Interviewer: The target is the 4-methyl-5(B-hydroxyethyl)-thiazole monophosphate biosynthesis protein from Bacillota.

Target sequence: MAKVLAFLADGLEDVEALAVIDLLRRARVETTTVSIKDDNLVTTSHGVMLHADKKFDEINFDEYDVLFLPGGGVGTENLFNCEKLKEKILEFDKAGKTLAAICAAPSVFGRMGLLKGKKATCYPGFEEQLLGATPTGERVVTDGNYITSKGMGTAIDLGLELIKVLVSEEKSEEIAKQVQYK

Starting minibinder: DEEKLEEALELAAERVEVITDYFAEEFEKLAENGSSPEAYKELLEMFLYQSRSVTIVVFRVYGFNV

Here is the predicted structure of the unmutated complex.
């Protein structure tokens, strides 16, 4: 079974993070939340305090198959400014592992120059930050090992796409019905 | 080793080229709009930060101590 890392920074978008984590865990996909701070406590863009499962330095990255970035304006900048995280993003990219992001967070991949020649989506207004990509405006875009989504209103779509890619289309449809999305 | 260095240089150059292409276009927009020296300095700082960051990240992933 694939294993997922969800990275939490101060200023992350609450629902984007939690909806994706919730859906993955319903599908029995091991999902570990990781604080990029030297503190497990992370404050969301809307003032919710979250306790991450682990801190960055506690992760054995070889055990994981997916790197997921929740959005949020401030959260995205905090993720981009974390050089250790960007090193792991590049390692996942070189290994062909899955890289997922939503809202403003696809711009982390774009600003690292990793989306050249790929289709991607993001929160409206961030398209120029997807350097070298073709921004589609779709709710969820899968192109190779990259999966991107628009924002809070498409967070469930992203979680269901991840379940489809990591487990099966049948499991994704089952979870969608279970959570009353379909 | 020499093969790792060549690979790191090639990947870093490729990533920096993507960044350079974007910022070159942004500098042209500033010039067309008659922007202030402060706007030029800010854009330059962003370009230097992103280019330096990706170069360092690439070299570290290839095992170089930079």
């Amino acid at each position: 079974m694939a294993k997922v890392l969800a990275f939490l920074a101060d200023g992350l978008e609450d629902v984007e993070a939690l909806a994706v984590i919730d859906l993955l865990r319903r599908a029995r996909v091991e999902t570990t939340t990781v604080s990029i701070k030297d503190d497990n406590l992370v404050t969301t863009s809307h003032g919710v305090m979250l306790h991450a499962d682990k801190k960055f330095d506690e992760i054995n990255f070889d055990e994981y198959d997916v790197l997921f970035l929740p959005g949020g304006g401030v959260g995205t900048e905090n993720l981009f400014n974390c050089e250790k995280l960007k090193e792991k993003i590049l390692e996942f990219d070189k290994a062909g592992k899955t890289l997922a992001a939503i809202c403003a967070a696809p711009s982390v991949f774009g600003r690292m120059g990793l989306l050249k020649g790929k289709k991607a989506t993001c929160y409206p207004g961030f398209e120029e930050q997807l350097l070298g990509a073709t921004p589609t405006g779709e709710r969820v875009v899968t192109d190779g090992n990259y999966i991107t989504s628009k924002g809070m209103g498409t967070a469930i779509d992203l979680g269901l796409e991840l379940i489809k890619v990591l487990v099966s289309e049948e499991k994704s449809e089952e979870i969608a019905k279970q959570v009353q999305y379909k | 080793d020499e093969e790792k260095l060549e690979e790191a240089l090639e990947l870093a150059a490729e990533r920096v080229e993507v960044i350079t292409d974007y910022f070159a276009e942004e500098f042209e927009k500033l010039a067309e709009n008659g922007s202030s020296p402060e706007a030029y300095k800010e854009l330059l700082e962003m370009f230097l930060y992103q280019s330096r960051s990706v170069t360092i990240v690439v070299f570290r992933v290839y095992g170089f101590n930079v």

Designer: All structures and outcomes here come from computational predictions of the interface, not from measurements.

Interviewer: What happens in the first trial, with binder mutations V18W and V58Q?

Designer: They are expected to hurt badly. Binder V18 rests against target G113, K116 and L131, and binder V58 against target L90, whereas the variant has no reliable pose. Tryptophan may be too bulky, or glutamine too polar beside a leucine. The start remains the incumbent, our best design so far.

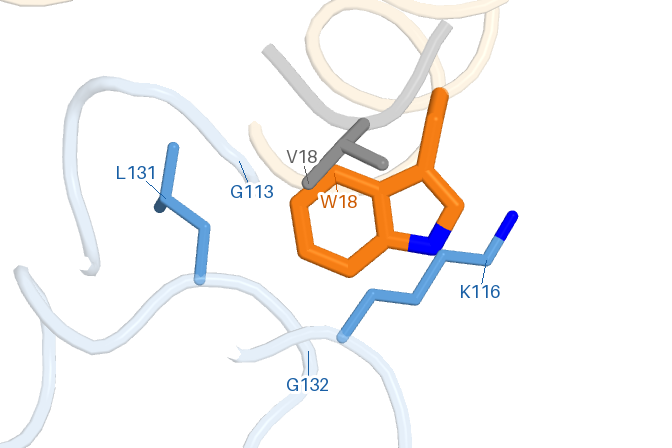
V18W beside target G113, K116, L131 and G132, with the old side chain gray, the new one orange and target residues blue. The close-ups each come from a single predicted structure, whose polar contacts are dashed; only those that persist from model to model count as bonds in the text.

Interviewer: What about R15D?

Designer: It is predicted to be very damaging. Binder R15 lies against target G113 and hydrogen-bonds to its backbone. Aspartate is shorter and cannot donate that bond, though the bond alone may not explain why the placement becomes uncertain.

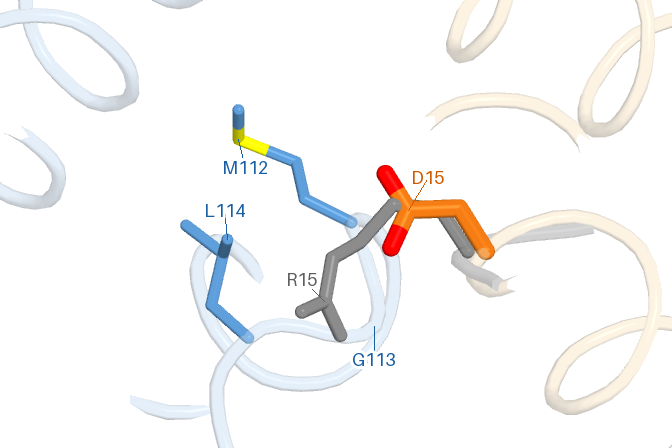
R15D overlaid on the incumbent's pose, near target M112, G113 and L114.

Interviewer: And R60N, on the second helix?

Designer: This is expected to hurt greatly. Binder R60 forms salt bridges with target E83 and E87. Short, neutral asparagine cannot offer that charge pairing, which may be why no convincing complex emerges.

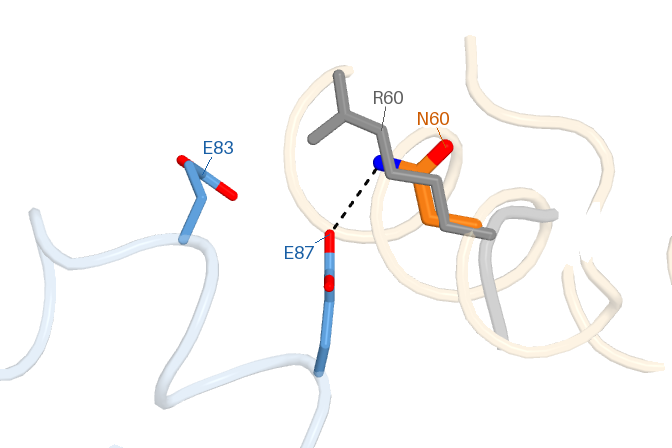
R60N with target E83 and E87.

Interviewer: How does E26S fare?

Designer: It is predicted to be severely damaging, so the start stays. Binder E26 sits near target E128, and removing a like charge would seem favorable, yet the variant cannot be placed reliably. The contacts don't explain this.

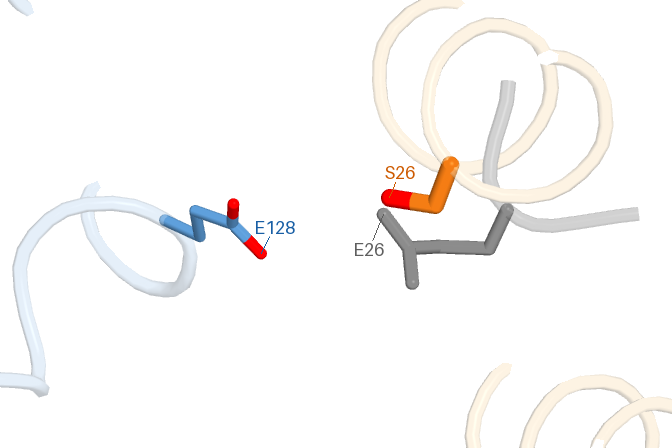
E26S with target E128.

Interviewer: What does Q50L do?

Designer: It is expected to help, and joins the incumbent. Binder Q50 contacts target F80 and R111, hydrogen-bonding to the arginine. Leucine gives up the bond but keeps both neighbors, suggesting that a nonpolar side chain better suits the aromatic ring and the arginine's hydrocarbon stem. Elsewhere, binder D21 gains a salt bridge to target K116, while binder R15 loses its packing against target G113.

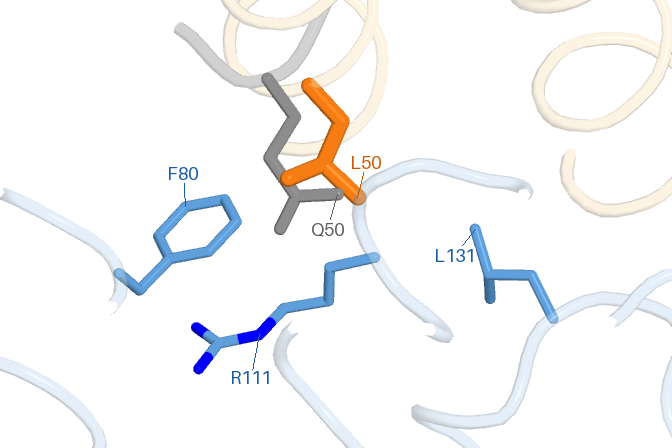
Q50L among target F80, R111 and L131.

Interviewer: And Y22H together with V57I?

Designer: The pair is predicted to be advantageous, and both carry forward. Histidine keeps the tyrosine's contact with target L131 but loses its hydrogen bond to the backbone of target E128. Isoleucine, one carbon larger than valine, retains target K86, E87 and L90 and also reaches E83. Binder I19 and Y62 gain packing against target L131 and K94, respectively. A snugger fit may explain the gain, but neither mutation can be credited alone.

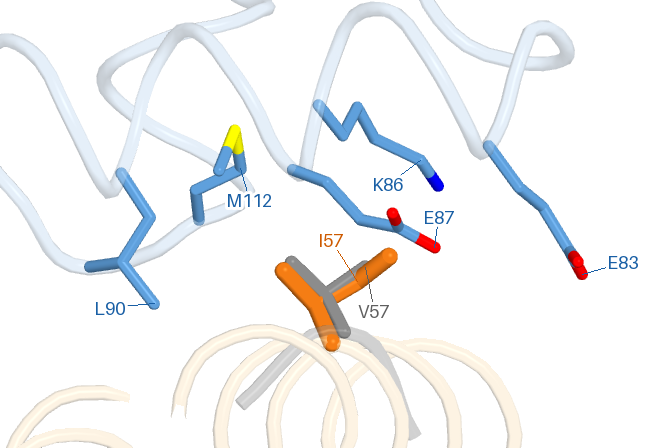
V57I with target E83, K86, E87, L90 and M112.

Interviewer: This trial combines F23Y, L50A and Y62A. What is the outcome?

Designer: Together they are expected to hurt badly. In the incumbent, binder F23 grazes target L131, binder L50 leans on target F80 and R111, and binder Y62 both touches and hydrogen-bonds to target K94. The variant has no dependable pose. The alanines plausibly remove too much contact surface, although the added hydroxyl could also matter.

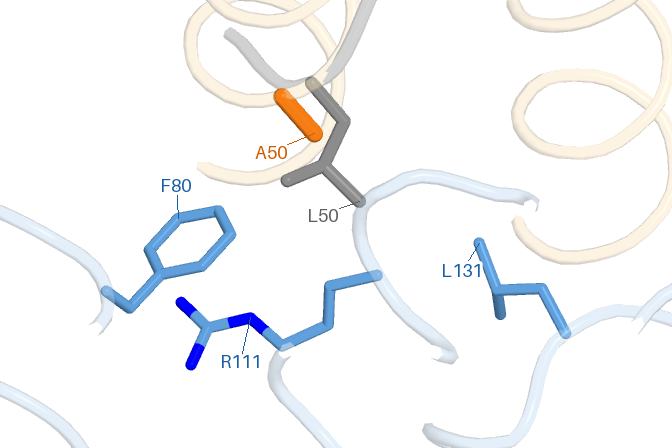
L50A near target F80, R111 and L131.

Interviewer: What of E6R, R15K and L43A?

Designer: That set is expected to help, giving a new incumbent. At binder position 15, arginine's hydrogen bond to the backbone of target G113 gives way to lysine lying against target L114. The bond thus looks dispensable here, and aspartate's trouble may have been its length or charge. Binder positions 6 and 43 make no lasting target contact before or after, but their share in the gain cannot be separated out.

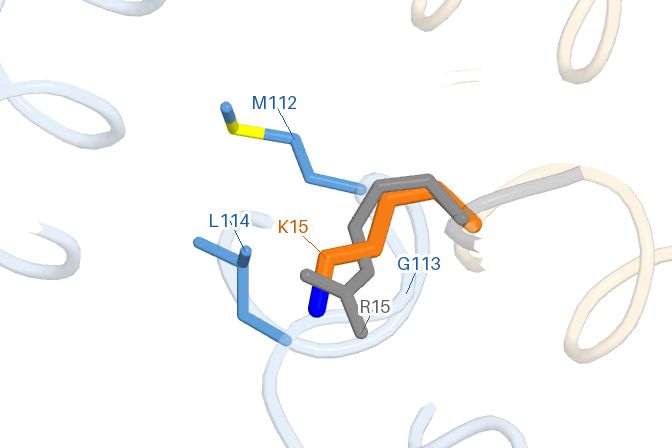
R15K beside target M112, G113 and L114.

Interviewer: And K15F at that same position?

Designer: It is predicted to be damaging, so lysine stays. Phenylalanine keeps target L114 and adds L90 and G113, but binder L11 loses its own contact with target L90. The ring may be gaining contacts at a useful neighbor's expense.

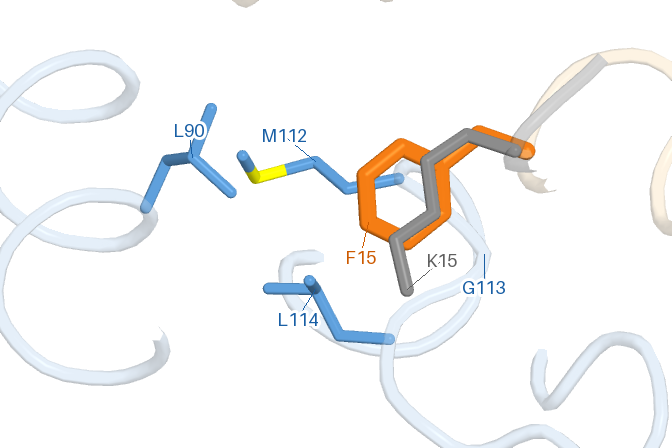
K15F with target L90, M112, G113 and L114.

Interviewer: How about L50I with I57M?

Designer: They are expected to hurt severely. Binder L50 meets target F80 and R111, and binder I57 meets target E83, K86, E87 and L90, but the variant's placement is uncertain. Both replacements are hydrophobic, so shape is the likelier problem: one moves a branch toward the backbone, and the other swaps a branched side chain for a longer, flexible one.

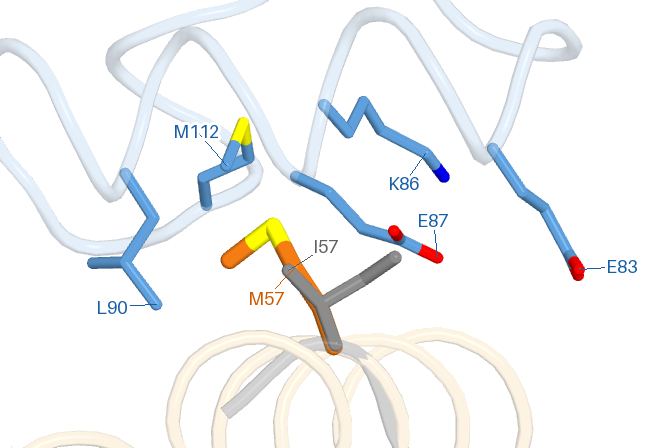
I57M overlaid on the incumbent's pose, with target E83, K86, E87, L90 and M112.

Interviewer: What comes of H22F, Y49W and V61M?

Designer: The combination is predicted to be highly damaging. Binder H22 touches target L131, binder Y49 rests on target F80 and hydrogen-bonds to N81, and binder V61 nestles among target E87, L90, E91 and K94. Every replacement is larger, so crowding could explain the lack of a credible pose, without singling out a culprit.

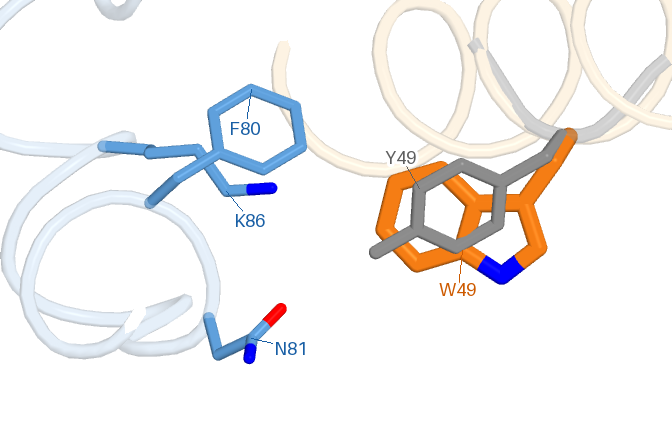
Y49W overlaid on the incumbent's pose, near target F80, N81 and K86.

Interviewer: And A24S with Y49E?

Designer: These are predicted to be tolerated, with no real gain, so the incumbent stands. Binder position 24 has no stable target contact either way. Glutamate loses the tyrosine's contacts with target F80 and N81, which suggests they contribute less than their appearance implies.

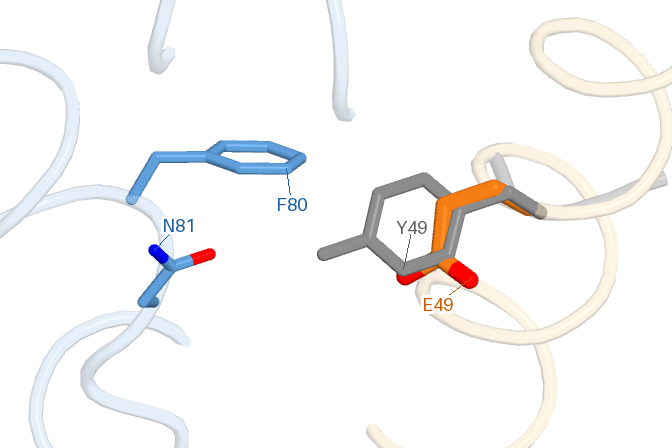
Y49E beside target F80 and N81.

Interviewer: Suppose Y49E comes with K29R and V54A instead?

Designer: Little change is expected, and none is kept. Binder K29 has no persistent contact in the incumbent, whereas arginine forms a salt bridge with target E128. Glutamate again gives up target F80 and N81, and alanine only brushes target M112, where valine sat firmly. The gain and losses may cancel, or each may be small.

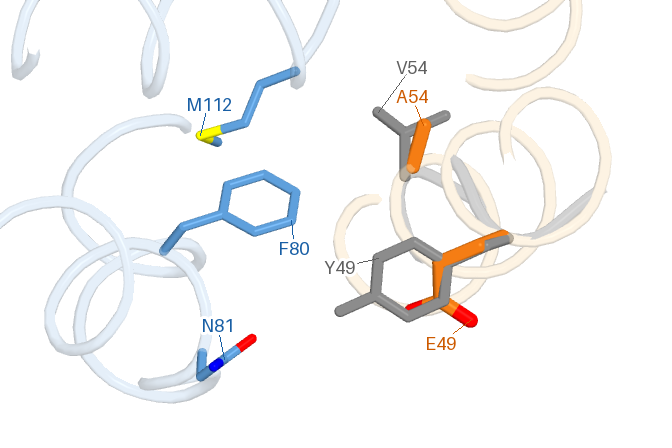
Y49E and V54A with target F80, N81 and M112.

Interviewer: What about H22Y, R52S and I57T?

Designer: They are predicted to be neutral overall, leaving the incumbent in place. Tyrosine keeps target L131, touches target E128 and regains the hydrogen bond to its backbone. Threonine, branched like isoleucine but smaller, keeps target K86, E87 and L90 while losing E83. Binder position 52 has no regular partner either way. Binder R60 also loses its salt bridges, so either something compensates or those bridges only partly explain the R60N result.

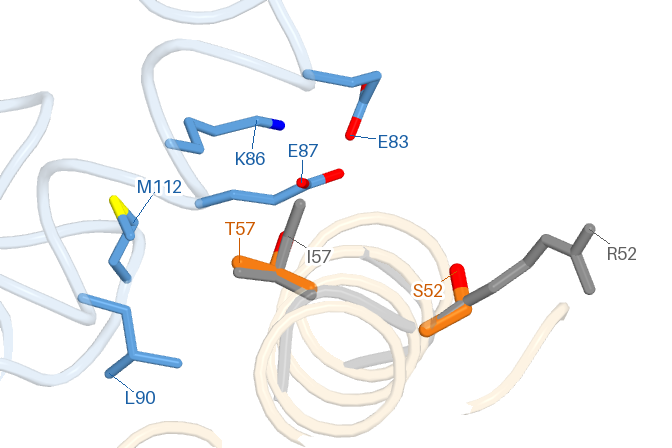
I57T and R52S with target E83, K86, E87, L90 and M112.

Interviewer: Does I19V matter?

Designer: It is predicted to be tolerated, but is not adopted. Valine still reaches target L131, so isoleucine's extra carbon seems unnecessary. Binder V54 loses its contact with target M112 at no evident cost.

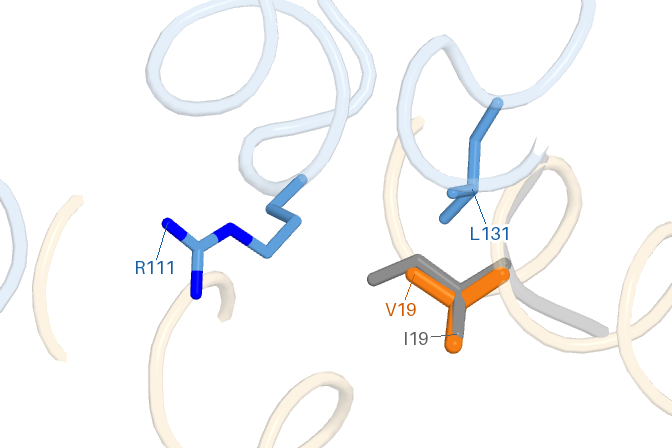
I19V near target R111 and L131.

Interviewer: And V54I?

Designer: It is expected to neither help nor hurt, and valine stays. Both side chains sit against target M112, and the larger one finds no new partner.

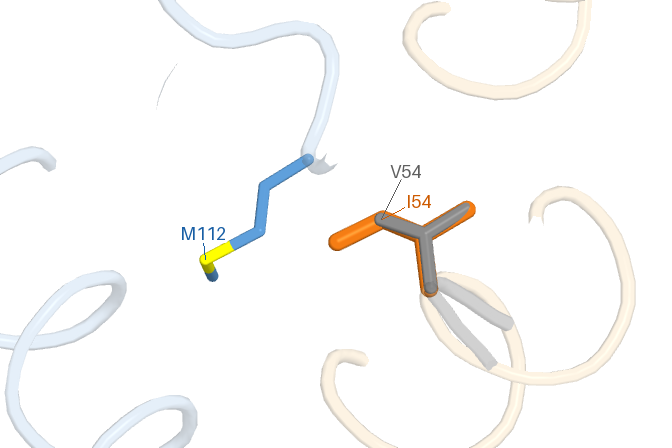
V54I beside target M112.

Interviewer: How do D21A and I57K fare?

Designer: They are predicted to be very damaging. Binder D21 only skims target K116 in the incumbent, while binder I57 fits against target E83, K86, E87 and L90. The variant has no trustworthy pose. Despite the nearby glutamates, a long, charged lysine may sit poorly beside target K86 and L90, though D21A could contribute.

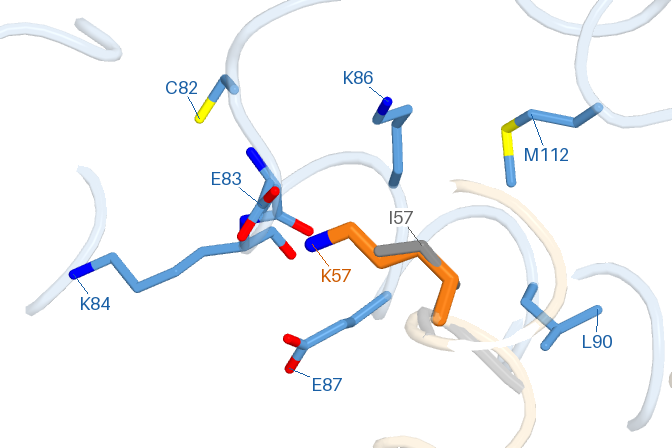
I57K overlaid on the incumbent's pose, with target residues including E83, K86, E87 and L90.

Interviewer: Which design is best overall?

Designer: The one carrying E6R, R15K, Y22H, L43A, Q50L and V57I. It is predicted to be far better than the start, with a confidently modelled interface.

Final sequence: DEEKLREALELAAEKVEVITDHFAEEFEKLAENGSSPEAYKEALEMFLYLSRSVTIIVFRVYGFNV

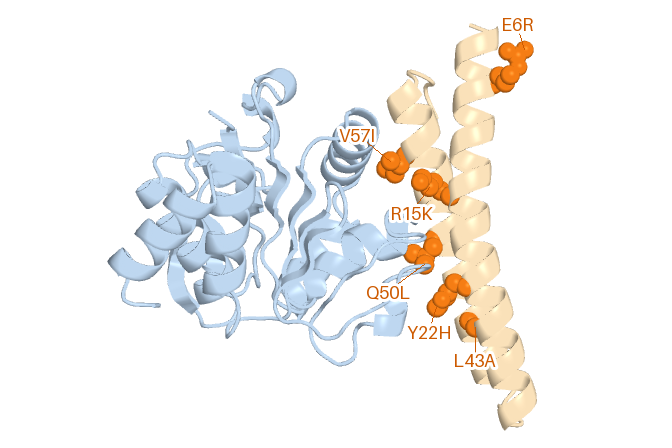
The final complex, with the target pale blue, the binder pale orange and side chains that differ from the start as orange spheres.

Interviewer: What does this target want from a binder?

Designer: The predictions favor closely fitting, moderately sized side chains. On the binder's second helix, that means leucine at 50 against target F80 and R111, the one improvement isolated by a single mutation. They also favor a compact, branched residue such as isoleucine at 57, valines at 58 and 61 around target L90, and tyrosine at 62 against target K94, although that evidence comes from combined mutations. Arginine is preferred to asparagine at 60, facing target E83 and E87.

On the first helix, they favor lysine or arginine at 15 near target G113 and L114, valine at 18 and histidine or tyrosine at 22 against target L131, and, for unclear reasons, glutamate at 26. Binder positions 19 and 54 accept modest size changes, and 49 accepts glutamate.

The predictions argue against aspartate or phenylalanine at 15, and against combinations that enlarge 18 or 61, trim 50 and 62 to alanine, or put a long, flexible side chain at 57.